# Side-chain edits in a minibinder for a YdeI/OmpD-associated protein

This site on a bacterial YdeI/OmpD-associated family protein posed a mixed chemical problem: its strands exposed both nonpolar and amide side chains, while the neighboring helices and loops were rich in arginine. The binder facing it had 73 residues. All structures were computed, and every statement about binding is a prediction from a modeled interface, not a measurement.

Target sequence: MMTIYKFQAELEIIGINPFVALPIDILQHIFIDSGRKKSPIAICGQVNGNDYKQNLMFFKGNWRLYVNTTMLKNSPKRIGELVDFTIAYDLEPRMVKQPQVLSEALAKNLEAKEVFEQLTASKQLEINRYIARLKTDEAIERNVARAIGFLLGKNRFVGRDKP

Starting binder: QNVNLTEEDVKEILMPLVIKYAPDIDEYLELAPYALRIRNESEVNEFIEGLRDEYPKMSDKELEAVKQAMLAQ

Backbone model:
């Protein structure tokens, strides 16, 4: 486990996304611990005793720790509060459960399933995450079909020509 | 028509959308690698349809503005 830093920060908001800024010395420690100076930087810690996993993001000159409602109950309604955080660089791989519709489609096409299983973990995750974020059954069905066709070499998917 | 988006182009175009429509900022982390691979208008159109699928609350006007911003690069 990496070094854990503690800080207090005022909750701010941009668009619909509450966030805090990090003290510059803690941000610099995270740069050193992660070996990264570009977003995203995976981090974890506690906010008001609740564990969280998040990414530090850089946009328009600012590094932000976004504070969703899982991290802090009712966070969009708490802007201006001074909140206590711990933060550390997170070495743990980020994982996504494969959507059931995709699993079922792969089970029905063993050729595609074999190709999928031979992909790197990174490419498997890319496909799983893309399908997992879709909001409607129509979009899910269409994109699962596109994913199967991609695995069979018939079409592009997520900006890639081939598996 | 050739398209070659930089990391900064992608941030300028997509981060405002993620901030406005995504309940989780991590959604940018999936969109950006995809956008960086786009090379032509057909692939821009494919990406725009993906945005429509992911963010059904985006208006056609907003989607067209994103498309034109990507094609301008």
């Amino acid at each position: 486990m990496m070094t854990i830093y503690k800080f207090q920060a005022e909750l701010e908001i941009i668009g619909i996304n509450p966030f805090v800024a990090l003290p510059i010395d803690i941000l610099q420690h995270i740069f050193i611990d992660s070996g990264r100076k570009k977003s995203p930087i995976a981090i974890c810690g506690q906010v008001n005793g609740n564990d969280y996993k998040q990414n530090l993001m850089f946009f328009k000159g600012n590094w932000r720790l976004y504070v969703n409602t899982t991290m802090l109950k009712n966070s969009p309604k708490r802007i201006g509060e001074l909140v206590d955080f711990t933060i550390a660089y997170d070495l743990e791989p980020r994982m996504v459960k494969q959507p059931q519709v995709l699993s079922e489609a792969l089970a029905k096409n063993l050729e595609a399933k074999e190709v999928f299983e031979q992909l790197t973990a990174s490419k498997q995750l890319e496909i799983n995450r893309y399908i997992a974020r879709l909001k409607t059954d129509e979009a899910i069905e269409r994109n699962v079909a596109r994913a199967i066709g991609f695995l069979l070499g018939k079409n592009r998917f997520v900006g890639r020509d081939k598996p | 028509q050739n398209v070659n988006l930089t990391e900064e182009d992608v941030k300028e175009i997509l981060m405002p959308l993620v901030i406005k429509y995504a309940p989780d900022i991590d959604e940018y982390l999936e969109l950006a690698p995809y956008a960086l691979r786009i090379r032509n208008e057909s692939e821009v159109n494919e990406f725009i349809e993906g945005l429509r699928d992911e963010y059904p609350k985006m208006s056609d006007k907003e989607l067209e503005a994103v498309k034109q911003a990507m094609l301008a690069q």

Each candidate was made from the parent sequence, meaning the best design so far. Edited residues always belong to the binder, and their contact partners to the target.

## The strand face and helix 3

Candidate 1 carried K11->L/L29->A. Binder K11 had hydrogen-bonded to target S39 and the F58 backbone, while L29 had rested against P40, N55 and M57. Predicted affinity fell, and the parent sequence stayed. The binder could not be placed reliably, but lost hydrogen bonds or a smaller nonpolar contact could have been responsible.

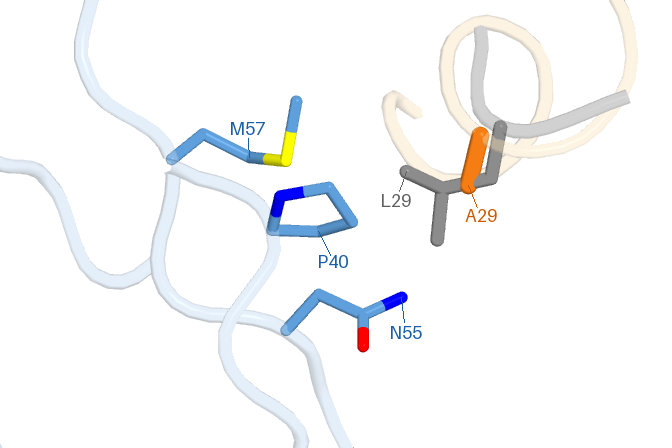
Binder edit L29->A near target P40, N55 and M57, with the old side chain gray, the new one orange and target residues blue. The close-ups each come from a single predicted structure, whose polar contacts are dashed; the text goes by what most predictions agree on, which may be fewer bonds.

Candidate 2, E43->P/D53->E, altered binder helix 3, where E43 had formed a salt bridge with target R156, and D53 had paired with R142 and touched A139. The edits were predicted to be harmful and were dropped. No dependable pose emerged. Proline removes a charge and may have disturbed the helix, while the longer glutamate may have fitted poorly.

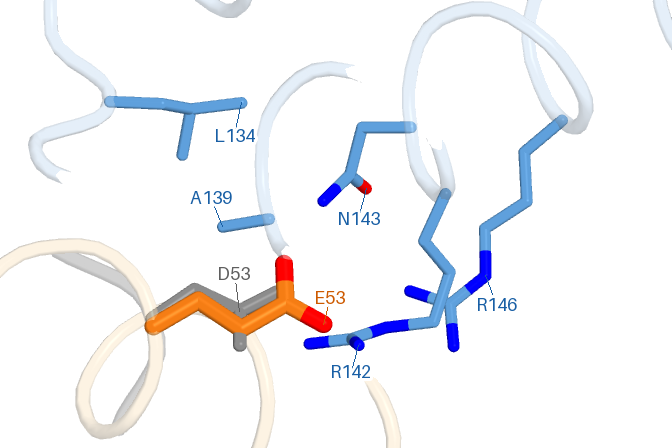
D53->E, laid onto the earlier design's pose, with target L134, A139, R142, N143 and R146.

In candidate 3, E43->K/E54->D replaced the same partner of target R156 and shortened a glutamate lying against R133. This was predicted to diminish binding, so the starting design remained the parent sequence. The pose was uncertain, though repulsion between lysine and R156 was a plausible cause.

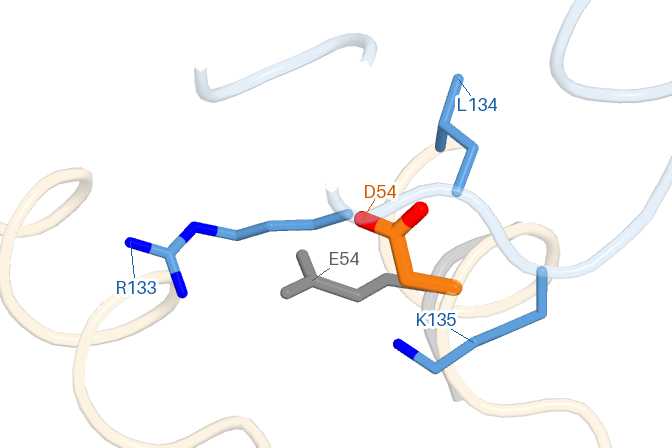
E54->D beside target R133, L134 and K135.

## The target helix around Y130 and R133

Candidate 4 combined I25->V/E30->D. I25, in a binder loop, had touched target M57 and Y66. E30, in helix 2, had lain against R129 and R133, forming a salt bridge only with R129. Predicted affinity rose sharply, and both edits were carried forward. D30 paired with both arginines, V25 made no stable contact, and binder P56 reached target K135. The shorter acid may have fitted well between the arginines, but neither edit was tested alone.

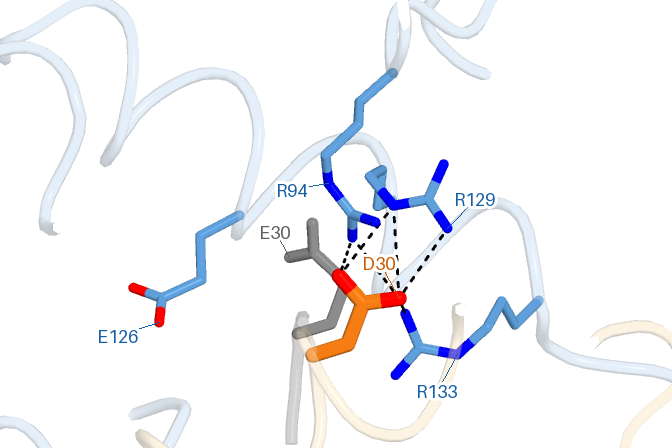
E30->D among target R94, E126, R129 and R133.

Candidate 5 introduced Y34->W/E54->L. Y34, in helix 2, had contacted target V158 and G159, while E54 now touched Y130 and paired with R133. The combination was predicted to boost binding and became the parent sequence. W34 added Y130 to its contacts. L54 lay against Y130, R133 and L134, with a backbone hydrogen bond to K135. Broader nonpolar coverage around Y130 probably outweighed the lost salt bridge.

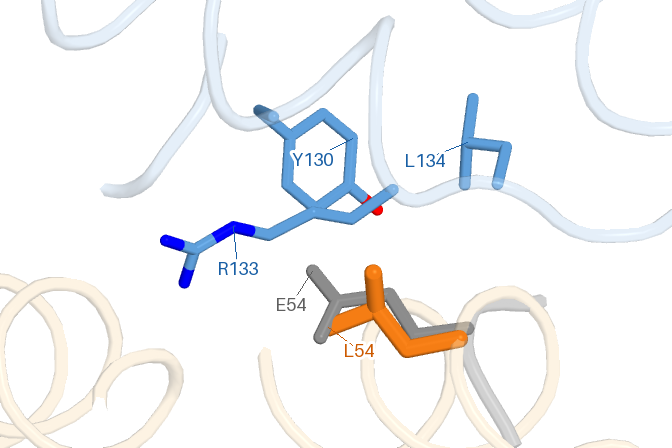
E54->L with target Y130, R133 and L134, the old binder laid onto the new pose.

## The target's V158 loop and the binder's loops

The edits in candidate 6 were R37->D/G50->F. R37, in helix 2, had paired with target E126, hydrogen-bonded to the V158 backbone and lain against R160 despite their like charges. G50, in helix 3, had only grazed Y130. Predicted affinity fell steeply, and neither edit was kept. D37 held no lasting contact, while F50 met Y130 and L134 as binder L54 lost Y130. A short acid probably could not replace arginine's reach, although crowding by F50 was also possible.

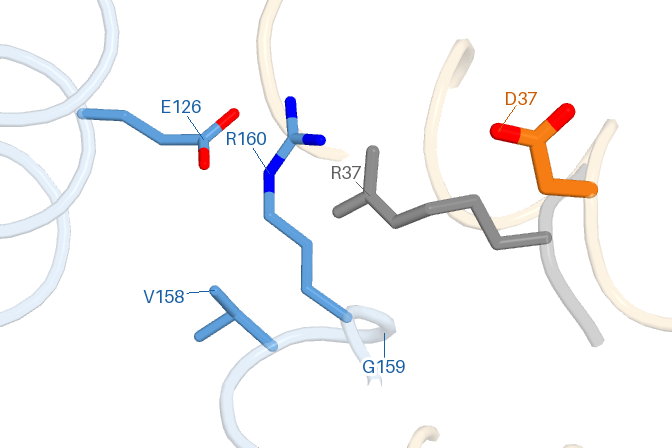
R37->D near target E126, V158, G159 and R160.

Candidate 7, A22->K/R37->E, replaced the same arginine along with a loop alanine that had made a backbone hydrogen bond to target N17. The pair was predicted to be harmful and was set aside. K22 found no stable partner, and E37 only brushed G159. The binder also shifted, with its M15 and P16 leaving target F59. An acid may have been unwelcome near E126, but its effect could not be separated from the lysine's.

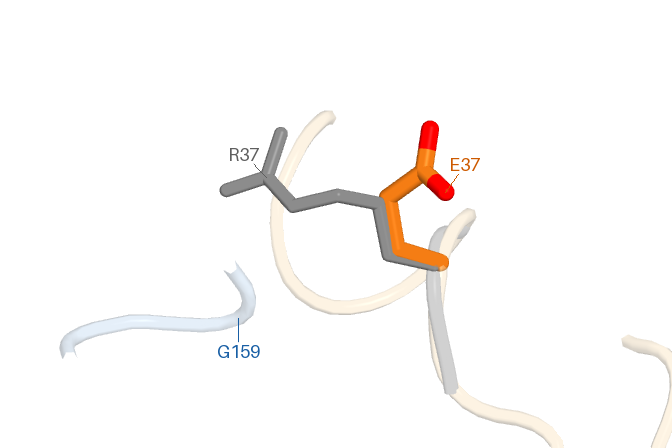
R37->E near target G159, the old binder laid onto the new pose.

Candidate 8 placed P23->Y/Y55->W in two binder loops. P23 had rested on target K135, which Y55 had scarcely reached. Predicted affinity was about the same, and the parent sequence stood. Y23 skimmed N68, T69 and T70, and W55 remained marginal at K135, suggesting that neither ring buried much surface.

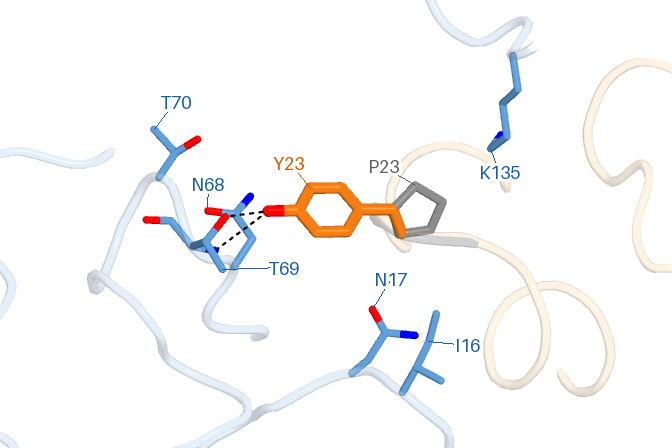
P23->Y with target I16, N17, N68, T69, T70 and K135.

## Helix 2 and its neighbors

Candidate 9 carried W34->V/R37->Y. W34 had covered target Y130, V158 and G159, and R37 had engaged E126, V158 and R160. The edits were predicted to diminish binding and were not retained. V34 touched only V158, and Y37 made glancing contact with G159 and R160. Thinning two adjacent contacts together probably loosened the hold on this target loop.

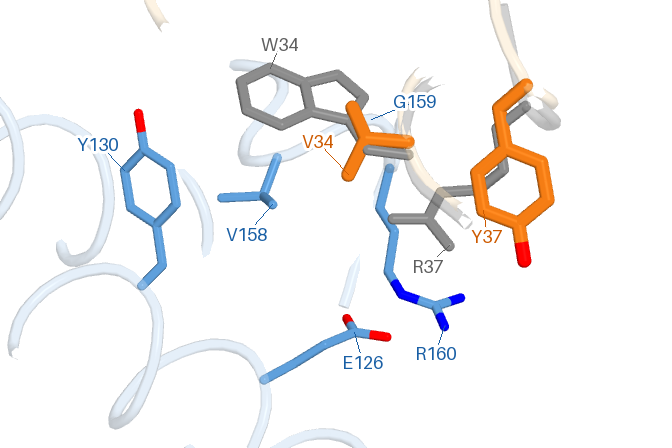
W34->V/R37->Y with target E126, Y130, V158, G159 and R160.

In candidate 10, D30->I/W34->I replaced the acid bridging target R129 and R133 and the ring spanning Y130, V158 and G159. The change was predicted to be harmless, though it was not adopted. I30 lay against R129, Y130 and R133, while I34 retained Y130 and V158. Nonpolar contact with the arginine stems may have compensated for the missing salt bridges.

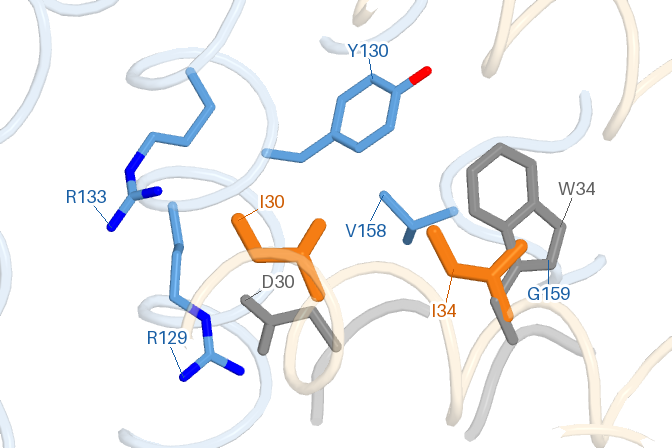
D30->I/W34->I with target R129, Y130, R133, V158 and G159.

Candidate 11 was V25->A/E27->Q. In the current parent sequence, V25 touched target N17, M57 and Y66, and E27 leaned on R133. Predicted affinity held roughly level, so nothing was carried forward. A25 kept Y66 and made a backbone hydrogen bond to N17, Q27 still met R133, and binder D26 gained a salt bridge to R133. These small rearrangements apparently offset any losses.

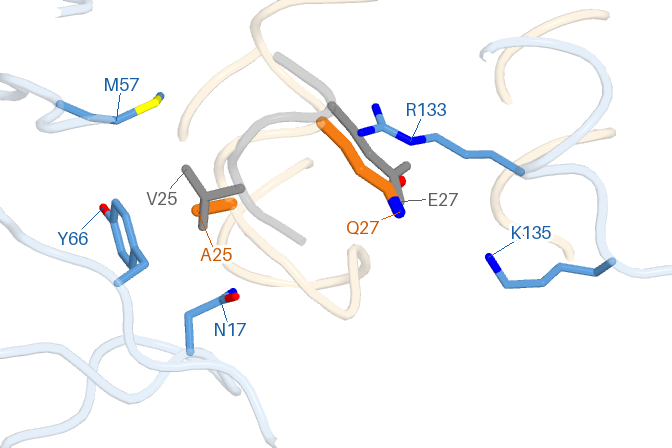
V25->A/E27->Q with target N17, M57, Y66, R133 and K135.

Candidate 12 combined R37->Q/D53->L. R37 had linked target E126 with the V158 loop, while D53 had touched A139, paired with R142 and hydrogen-bonded to N143. The pair was predicted to be very harmful and was discarded. The model gave no trustworthy placement, but removing salt bridges from two separate patches was a likely cause.

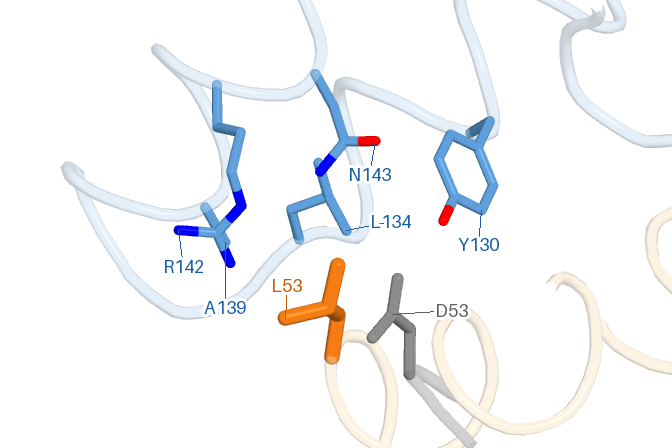
D53->L near target Y130, L134, A139, R142 and N143.

With A22->L/W34->Y, candidate 13 changed the alanine bonded through its backbone to target N17 and the tryptophan on Y130, V158 and G159. Predicted binding hardly moved, and the parent sequence stayed. L22 made only faint contacts, while Y34 kept the tryptophan's partners. Tyrosine seemed sufficient here, hinting without proof that E54->L had mattered more in candidate 5.

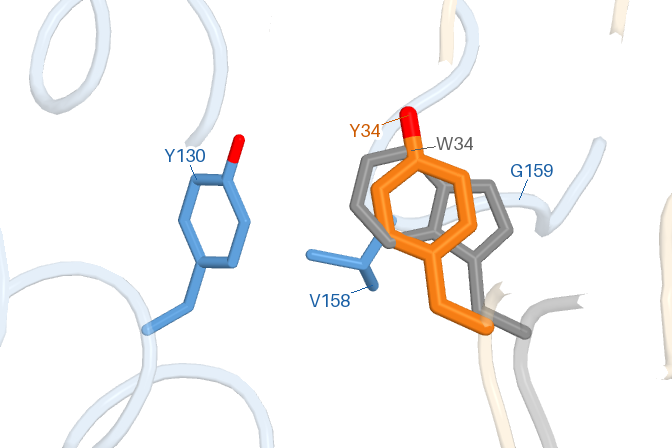
W34->Y against target Y130, V158 and G159.

## The F59 patch and the arginine-rich face

Candidate 14 introduced M15->V/Y55->E. M15, in helix 1, had sat against target F59, and Y55 had grazed K135. The edits were predicted to be harmless but were not kept. V15 touched M57 and F59, and E55 stayed peripheral. A smaller nonpolar side chain appeared adequate at binder position 15.

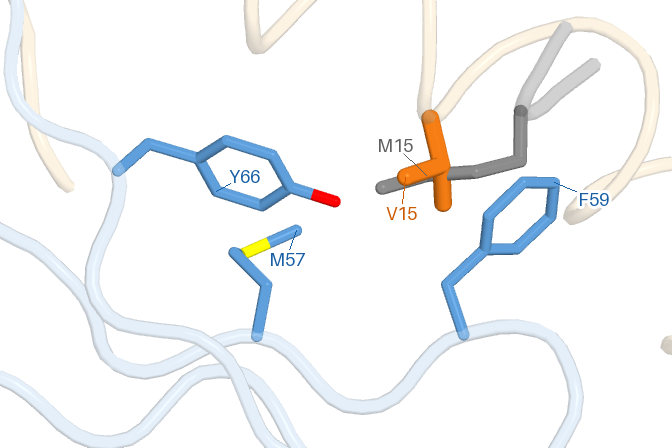
M15->V beside target M57, F59 and Y66.

Candidate 15, D30->N/R37->W, replaced the salt-bridge partner of target R129 and R133 and that of E126. Predicted affinity was essentially unchanged, leaving the parent sequence in place. N30 hydrogen-bonded to R129, and W37 lay against G159 and R160. Charge therefore seemed dispensable at both positions, perhaps because the large indole supplied packing that the acids and tyrosine at 37 had not.

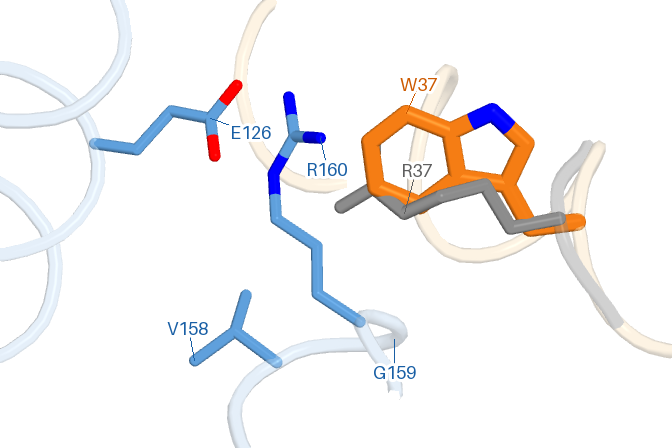
R37->W with target E126, V158, G159 and R160.

Candidate 16 carried E12->D/G50->Y, at positions that had only brushed target K60 and Y130, respectively. The pair was predicted to be neutral and was not adopted. D12 remained marginal. Y50 contacted Y130 and L134 and hydrogen-bonded to the Y130 backbone, but binder L54 lost both residues. The ring seemed to take over existing contacts with little net gain.

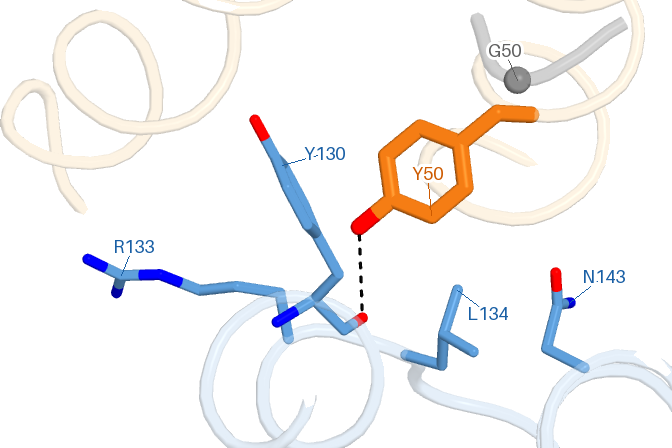
G50->Y among target Y130, R133, L134 and N143.

Candidate 17 made the helix 1 edits M15->I/I19->F. M15 had touched target F59, while I19 had contacted I14 and F59 and made backbone hydrogen bonds to I16 and N17. Predicted affinity rose, and both edits were kept. I15 stayed on F59, F19 only skimmed N17 and Y66, and binder P16 lost F59. These contacts did not explain the gain.

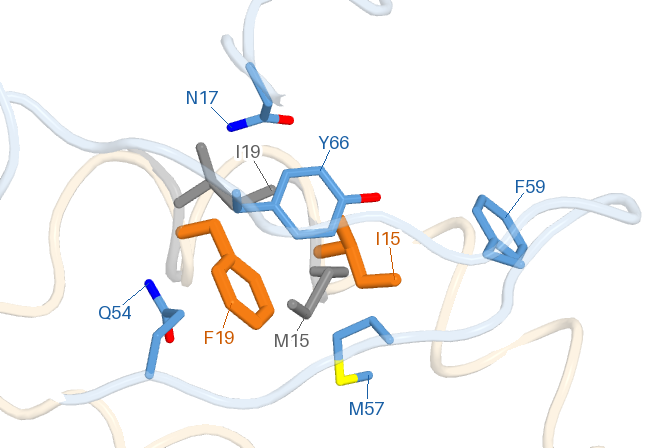
M15->I/I19->F with target N17, Q54, M57, F59 and Y66, the old binder laid onto the new pose.

## The interface as a whole

Candidate 17 was the best design overall, with a confidently modeled interface and predicted binding far above the start. It carried M15->I/I19->F/I25->V/E30->D/Y34->W/E54->L.

Final binder: QNVNLTEEDVKEILIPLVFKYAPDVDEYLDLAPWALRIRNESEVNEFIEGLRDLYPKMSDKELEAVKQAMLAQ

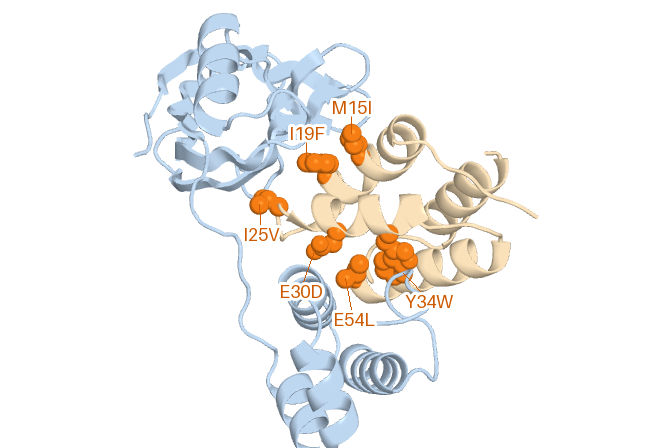
The final complex, with the target pale blue, the binder pale orange and side chains that differ from the start shown as orange spheres.

The predictions favored nonpolar contact around target Y130, bordered by charged partners. Binder L54 and W34 supplied that cover, with tyrosine or isoleucine also tolerated at 34. Position 30 accepted aspartate, asparagine or isoleucine, each of which stayed in touch with target R129. Position 37 favored a side chain able to lie along target R160, either arginine, which also reached E126, or tryptophan. In helix 3, the best design kept the acids E43 and E46 against target R156, and D53 against R142. On the strand face, it kept a nonpolar residue at 15 against target F59, L29 against P40 and N55, and D26 hydrogen-bonded to N55.

Because the edits came in pairs, the cautions are inferences. The predictions disfavored candidates with an acid, glutamine or tyrosine at binder position 37, proline or lysine at 43, a replacement for D53, or the loss of K11 and L29 together. Extra aromatic bulk at 23, 50 or 55 brought no predicted benefit.